# Replacements in a minibinder against a Patescibacteria nucleotidyltransferase domain-containing protein

The target was a nucleotidyltransferase domain-containing protein from a Patescibacteria bacterium.

Target sequence: MSEILTKNQLNKLCKKYHINVIYLFGSRAENKATSQSDYDFAVLLDEKVKEKEYGQYQINIISELLILIKTERIDLIILNNKKNPLLLKYNIIKQGKVLYEKNKDERVYLEVDILRRWFDWQYFEEMWGNIYIKQMAKGKIF

Starting minibinder: MKRAEFKRTIKEEIEHVRQLKNRRVVYSDDDDDDDDDSSSSSSGSVSAHYQFLLKLLEEKLKELE

In silico complex, binder last:
């Protein structure tokens, strides 16, 4: 129940920067943090925020979080960025804590999409891995 | 309604994963010539993989109630 940010702080931050969802993830969310551990946040920005603006939003949100939490160690992921690795998104929704959500249904839909994509990828990797192991056992790859 | 649409989509995904789980077990048994054809026992790690996804999807569906 120790809150990193108050509900009022979260509401003000999210309205100012058009944030639909905030996650806390990484060592701080997993109770494995040390005093030197980063605060790892992930945010989903509203669709009206354009991709060319993500960098400025990231800088501004980090700056405000540094002040609010009084730390020097914040990393922020913009979930909207298509360059984010799928494994990273999966870890965020599996291990992270939801600190803020504007619309629960839209957050759930986002998470289902990430889960579906991650498990489709894992199935693909297992299929190819099984083929390789099967051929190795038959001596075809030695 | 948008919520109803999300629920329908998740239910369809759950059904799709159930079909994949059943087909995965059949293909795996056929490929390995495994005589112990208890679908849950002989392909336990594959079944556990899809069971975990199904559990997660069902939990997400419950969040939309």
């Amino acid at each position: 129940m120790s809150e990193i940010l108050t509900k009022n702080q979260l509401n003000k931050l999210c309205k100012k920067y058009h944030i639909n969802v905030i996650y806390l993830f990484g060592s701080r969310a997993e109770n494995k943090a040390t005093s030197q551990s980063d605060y790892d946040f992930a945010v989903l920005l509203d669709e009206k925020v354009k991709e060319k603006e993500y960098g400025q939003y990231q800088i501004n949100i980090i700056s405000e979080l540094l002040i609010l939490i009084k730390t020097e160690r914040i990393d922020l992921i913009i979930l909207n960025n298509k360059k984010n690795p799928l494994l990273l998104k999966y870890n965020i929704i599996k291990q992270g804590k939801v600190l803020y959500e504007k619309n629960k249904d839209e957050r759930v839909y986002l998470e289902v999409d990430i889960l579906r994509r991650w498990f489709d990828w894992q199935y693909f990797e297992e299929m190819w891995g099984n083929i390789y192991i099967k051929q190795m056992a038959k001596g075809k790859i030695f | 309604m948008k919520r109803a649409e999300f629920k329908r989509t998740i239910k369809e995904e759950i059904e799709h994963v159930r079909q994949l789980k059943n087909r995965r077990v059949v293909y795996s048994d056929d490929d390995d010539d495994d005589d112990d054809d208890s679908s849950s026992s002989s392909s336990g790690s594959v079944s556990a993989h899809y069971q975990f996804l199904l559990k997660l999807l069902e939990e997400k569906l419950k969040e939309l109630e």

All structures were predicted, and all effects on binding were computed from them rather than measured.

## Trial 1: Arg24→Tyr + Leu64→Met

In the starting binder, Arg24 of the first helix grazed target Tyr123, and Leu64 of the second lay against target Asp105 and Val108. Replacing both was predicted to destabilize the complex. No reliable binding mode emerged, leaving the cause unclear.

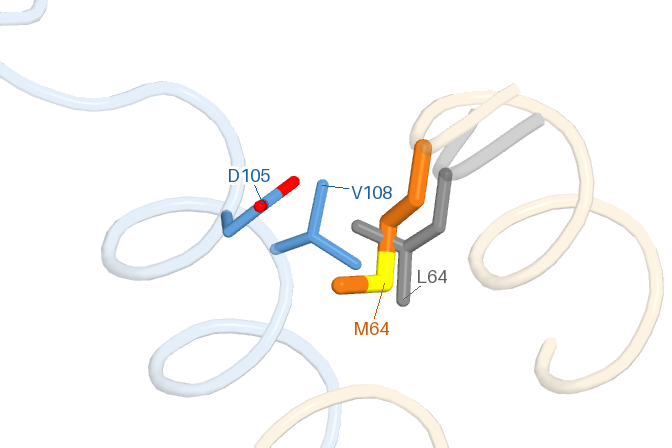
Leu64→Met near Asp105 and Val108, with the old side chain gray, the new one orange and target residues blue. These views use one predicted model apiece and draw its polar contacts as dashes; the text follows the consensus of the predictions, so the two can differ.

## Trial 2: Glu63→Leu

Glu63, in the second helix, formed a salt bridge with target Arg107, hydrogen-bonded to Lys104 through backbone atoms and touched Val108, close to the like-charged Glu111. Leucine was inferior by the score and gave no dependable pose. Its inability to pair with Arg107 was a likely reason.

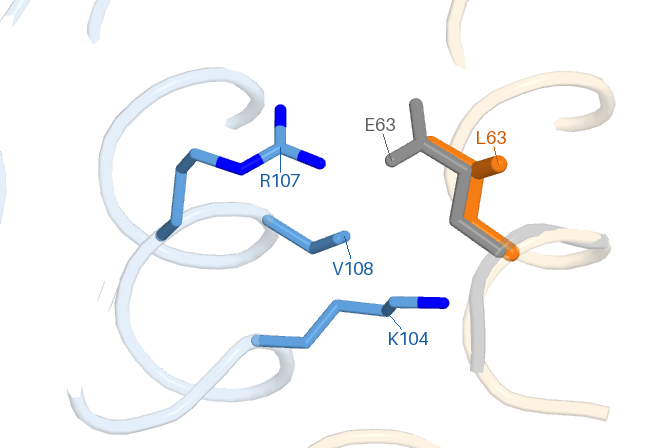
Glu63→Leu beside target Lys104, Arg107 and Val108.

## Trial 3: Phe6→Lys + Leu53→Val

Phe6, in the first helix, rested on target Asp105, Glu106 and Tyr109, while Leu53, in the second, met target Phe119. The pair brought a predicted loss, and the binder could not be placed with confidence. Either replacement may have weakened nonpolar packing.

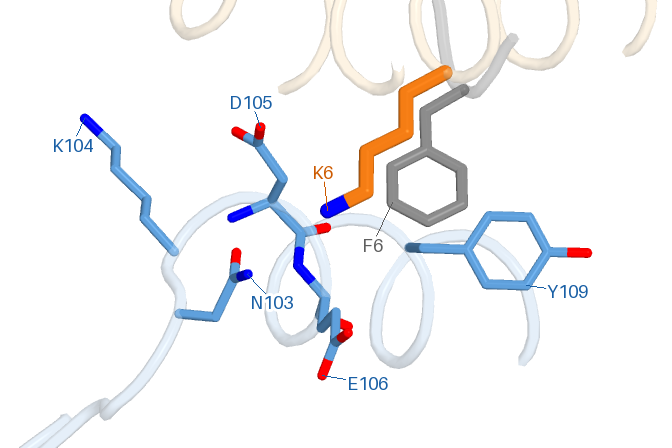
Phe6→Lys, overlaid on the earlier pose, near target Asp105, Glu106 and Tyr109.

## Trial 4: Glu65→Asn

The binder's terminal Glu65 had no persistent contact with the target. Asparagine left the score essentially unchanged and likewise stayed clear of the interface.

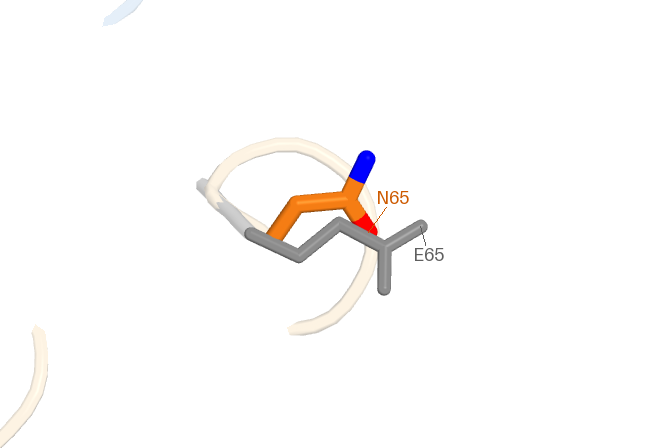
Glu65→Asn, with no target residue close enough to draw.

## Trial 5: Arg24→Lys + Asp31→Met

Arg24 brushed target Tyr123, and the binder's loop residue Asp31 just reached target Lys134. Replacing them was neutral in the prediction. Neither new residue held a contact, suggesting that the old ones had contributed little.

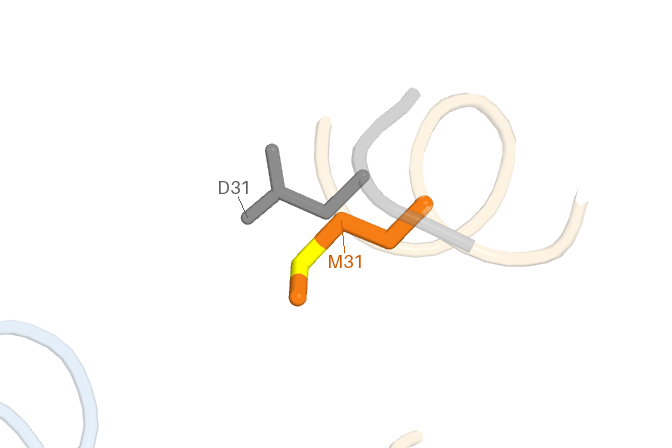
Asp31→Met, with the old binder overlaid on the new pose and no target residue nearby.

## Trial 6: Leu53→Ala + Lys60→Arg

Leu53 leaned on target Phe119. Lys60, further along the second helix, crossed target Val108, Val112 and Leu115 and paired with Glu111, near the like-charged Arg107. The variant was inferior by the score and lacked a trustworthy pose. Alanine may have been too short to reach Phe119, although the replacements were not separated.

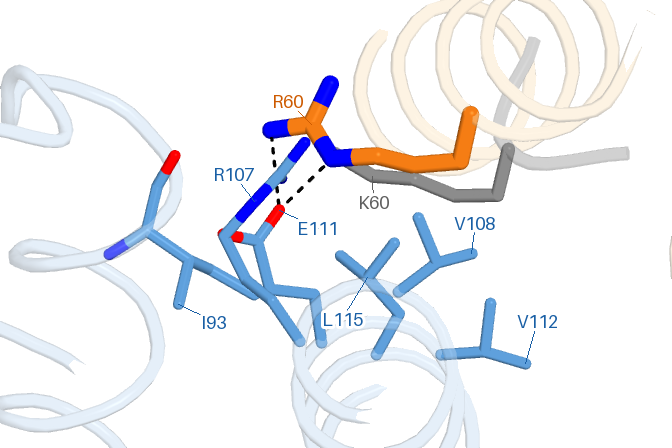
Lys60→Arg among target Ile93, Arg107, Val108, Glu111, Val112 and Leu115.

## Trial 7: Arg24→Gln

The marginal contact of Arg24 with target Tyr123 was next altered alone. Predicted stability stayed about level. Glutamine hydrogen-bonded to Tyr123, but such a peripheral bond may offer little over bonding to water.

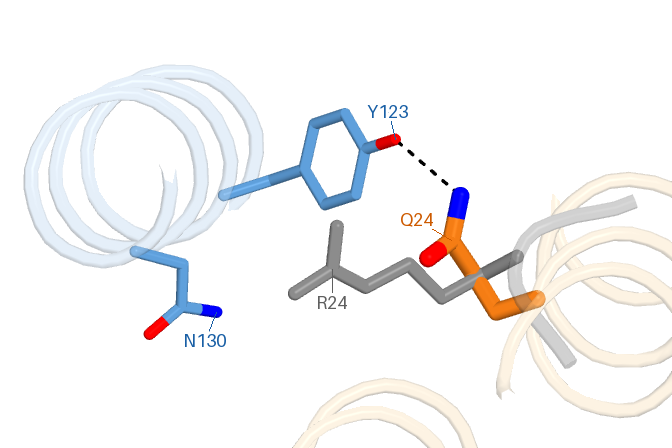
Arg24→Gln near target Tyr123 and Asn130.

## Trial 8: Phe6→Leu

Phe6 lay across target Asp105, Glu106 and Tyr109. Leucine was predicted to stabilize the complex greatly, and this variant became the best design so far.

Leu6 kept Asp105 and Tyr109 but exchanged Glu106 for the nonpolar Val108, and the binder shifted. The smaller, branched side chain probably let the helix seat more comfortably. Contacts elsewhere did not explain the gain: binder Phe52 and Leu56 left target Phe119, Lys60 left target Leu115, and Glu13 approached the like-charged target Asp120.

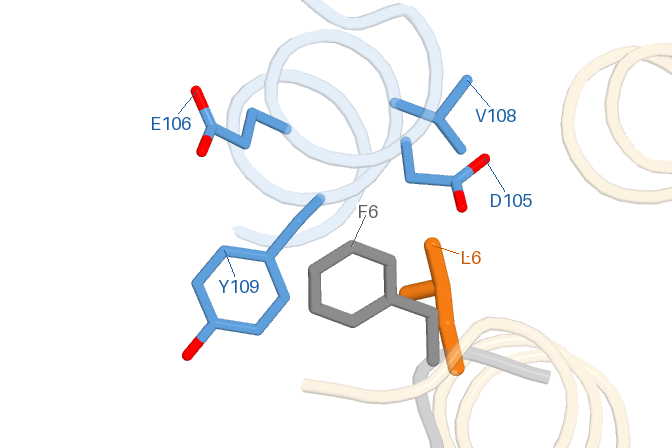
Phe6→Leu against target Asp105, Glu106, Val108 and Tyr109.

## Trial 9: Arg3→Tyr + Glu63→Ser

In the Leu6 design, Arg3 of the first helix formed a salt bridge with target Asp105, while Glu63 paired with target Arg107 and touched Val108. A large predicted loss followed their replacement. The binder adopted a different pose in which neither new residue held the target, suggesting that one or both charge pairs had fixed its position.

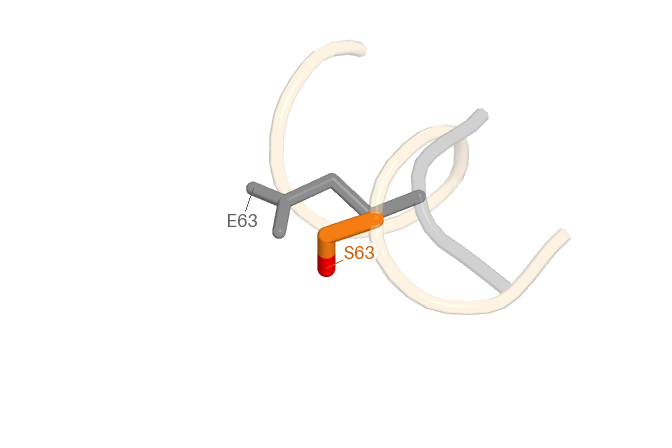
Glu63→Ser, with the old binder overlaid on the new pose and no target residue nearby.

## Trial 10: Arg24→Lys + Lys60→Arg

Arg24 now skimmed target Glu126, and Lys60 lay on target Val112 and formed a salt bridge with Glu111. The variant was superior by the score, and both replacements were carried forward.

Lys24 remained marginal. Arg60 kept the salt bridge and the Val112 contact, reached target Val108 and hydrogen-bonded to the backbone of target Ile93. Its guanidinium group, which can serve several acceptors at once, was the likelier source of the gain, though it was never tested alone. Its loss in trial 6 had come alongside Ala53 and before Leu6.

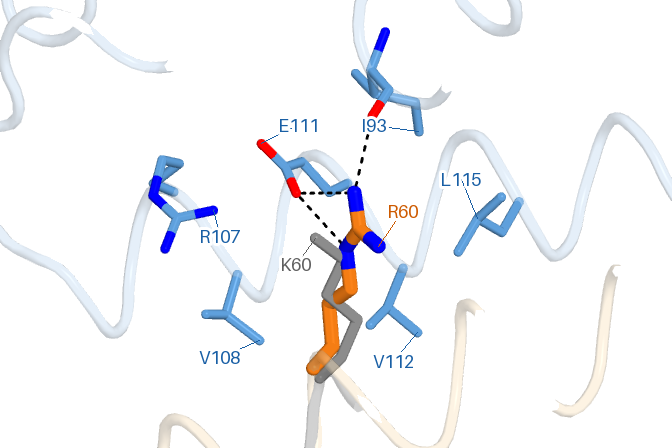
Lys60→Arg with target Ile93, Arg107, Val108, Glu111, Val112 and Leu115.

## Trial 11: Leu56→Tyr + Leu64→Lys

These second-helix leucines covered target Leu115 and Val108, respectively. Replacing both was predicted to destabilize the complex severely, and no credible pose remained. Tyrosine may have been too bulky, or lysine too polar, for these hydrophobic contacts.

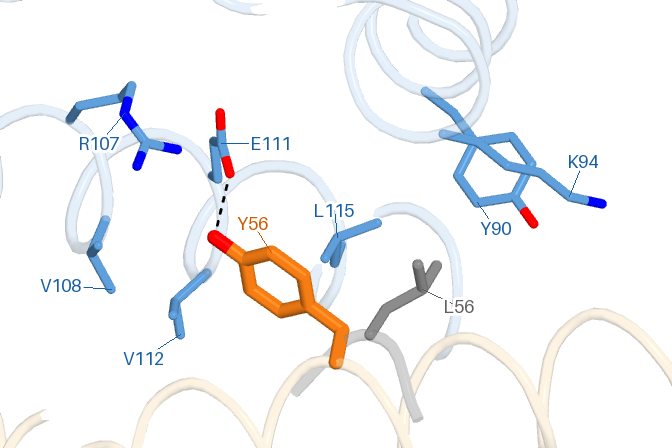
Leu56→Tyr near target Tyr90, Lys94 and Leu115.

## Trial 12: Arg3→Lys + Glu13→Arg

Arg3 and Glu13, both in the first helix, formed salt bridges with target Asp105 and Arg116, respectively. The variant was far inferior by the score. Lys3 preserved its pairing, while Arg13 paired with target Asp120 but still lay against Arg116. Repulsion between the arginines was plausible, though Lys3 may have shared the blame.

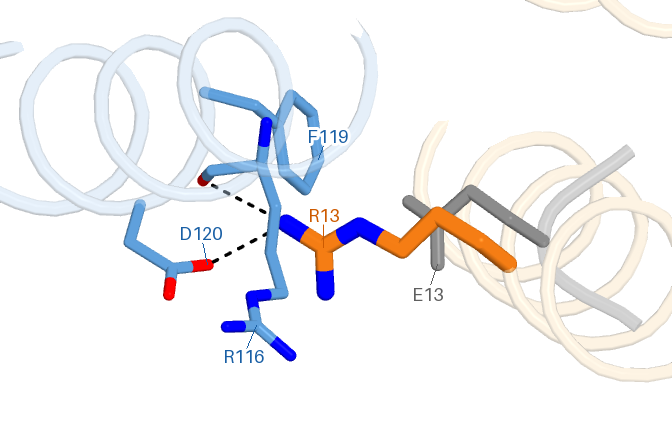
Glu13→Arg beside target Arg116, Phe119 and Asp120.

## Trial 13: Lys21→Ala + Leu53→Ile

Lys21, in the first helix, had no lasting target contact, whereas Leu53 touched target Leu115 and Phe119. Together the replacements gave a predicted gain and entered the best design so far.

Ala21 stayed out of contact, and Ile53 met target Trp118 and Phe119. Binder His16, Tyr50 and Leu57 also gained contacts with target Phe119, Tyr123 and Val112, respectively. Isoleucine may have fitted the aromatic patch better while keeping the bulk that valine and alanine lacked, but an indirect effect of Ala21 could not be excluded.

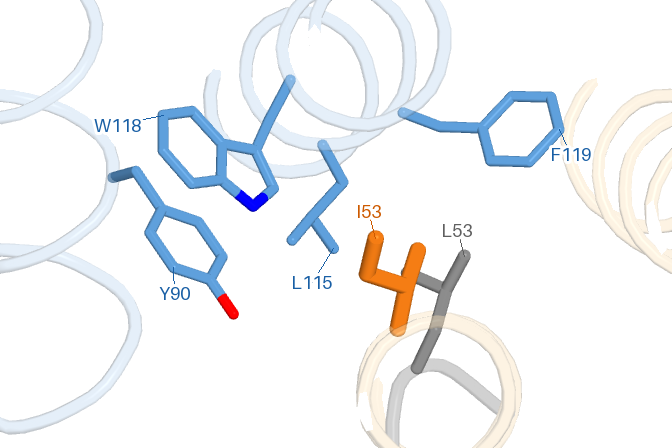
Leu53→Ile among target Tyr90, Leu115, Trp118 and Phe119.

## Trial 14: Arg3→Lys + Val17→Met

Arg3 was paired with target Asp105, and Val17, in the same helix, rested on target Phe119. The changes were predicted to destabilize the complex.

Lys3 retained the salt bridge, and Met17 added target Arg116. Binder Tyr50 and Leu64 also gained contacts, but Leu6 lost target Val108 and Glu13 lost target Arg116. Methionine may have nudged the helix aside, although Lys3, shared with trial 12, was also suspect.

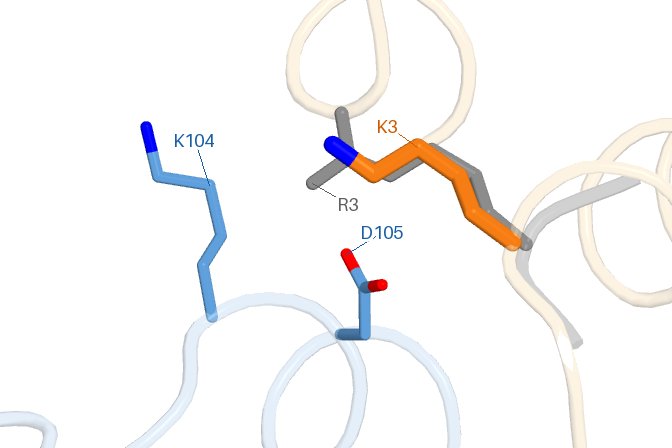
Arg3→Lys near target Lys104 and Asp105.

## Trial 15: Lys24→Arg + Ser42→His

Lys24 by now lay against target Tyr123 and Glu126, while the binder's loop residue Ser42 had no stable contact. The score scarcely moved. His42 stayed free, and Arg24 added a salt bridge with Glu126 that was perhaps too exposed to matter.

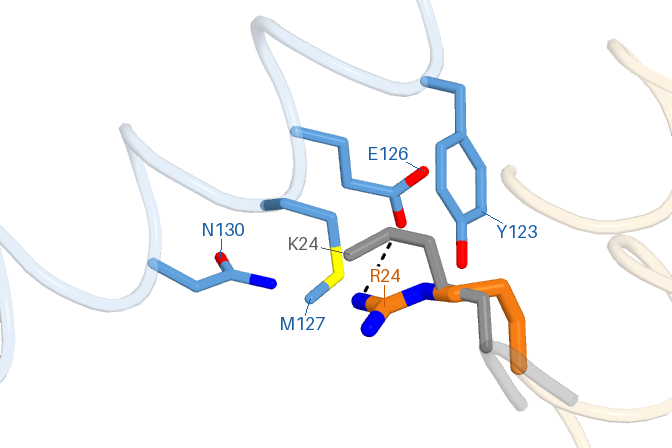
Lys24→Arg near target Tyr123, Glu126, Met127 and Asn130.

## Trial 16: Ser38→Leu + Val46→Met

Neither of these binder loop residues engaged the target consistently. Replacing them brought no appreciable predicted gain or loss, probably because the larger hydrophobic side chains found no partner either.

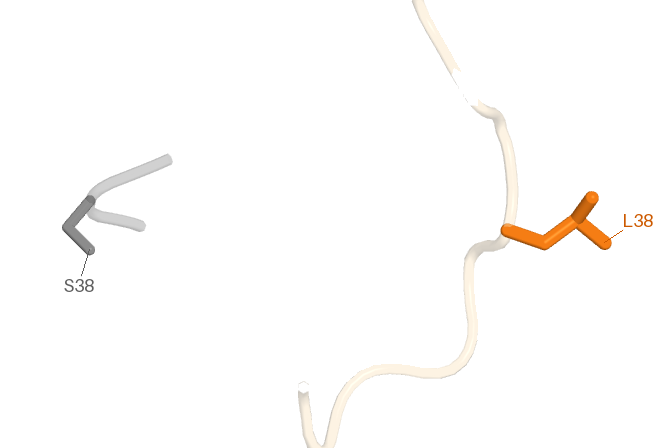
Ser38→Leu, with the old binder overlaid on the new pose and no target residue nearby.

## The final design

The best design overall came from trial 13 and carried Phe6→Leu + Lys21→Ala + Arg24→Lys + Leu53→Ile + Lys60→Arg. It was far superior to the start by the score, with a confidently predicted interface.

Final sequence: MKRAELKRTIKEEIEHVRQLANRKVVYSDDDDDDDDDSSSSSSGSVSAHYQFILKLLEERLKELE

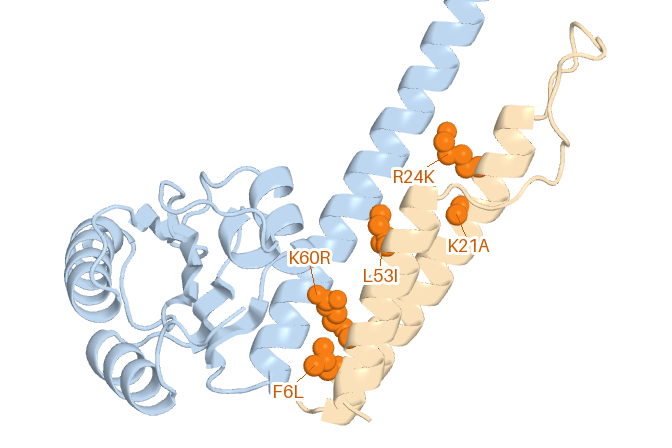
The final complex, with the target pale blue, the binder pale orange and side chains differing from the start as orange spheres.

## What the target wants from a binder

The predictions favored medium-sized aliphatic side chains along the target's helical face. Binder Leu6 covered target Val108 and Tyr109, while Ile10, Leu56, Leu57 and Leu64 spread over target Val108, Val112 and Leu115. Binder Ile53, Val17, Leu20 and Tyr50 met the target's aromatic Trp118, Phe119 and Tyr123. Leucine over phenylalanine at position 6 was the clearest preference.

Around this core, the models favored complementary charges: binder Arg3 with target Asp105, Glu63 with target Arg107, and Arg60 with target Glu111 and the Ile93 backbone.

Removing the charge at binder position 63 was disfavored. Less certainly, since they came in pairs, so were smaller residues at 53, lysine at 6, tyrosine at 56, methionine or lysine at 64, arginine at 13, methionine at 17 and departures from Arg3. Changes in the loop and at the last residue, or extra polar bonds from position 24, offered no predicted benefit.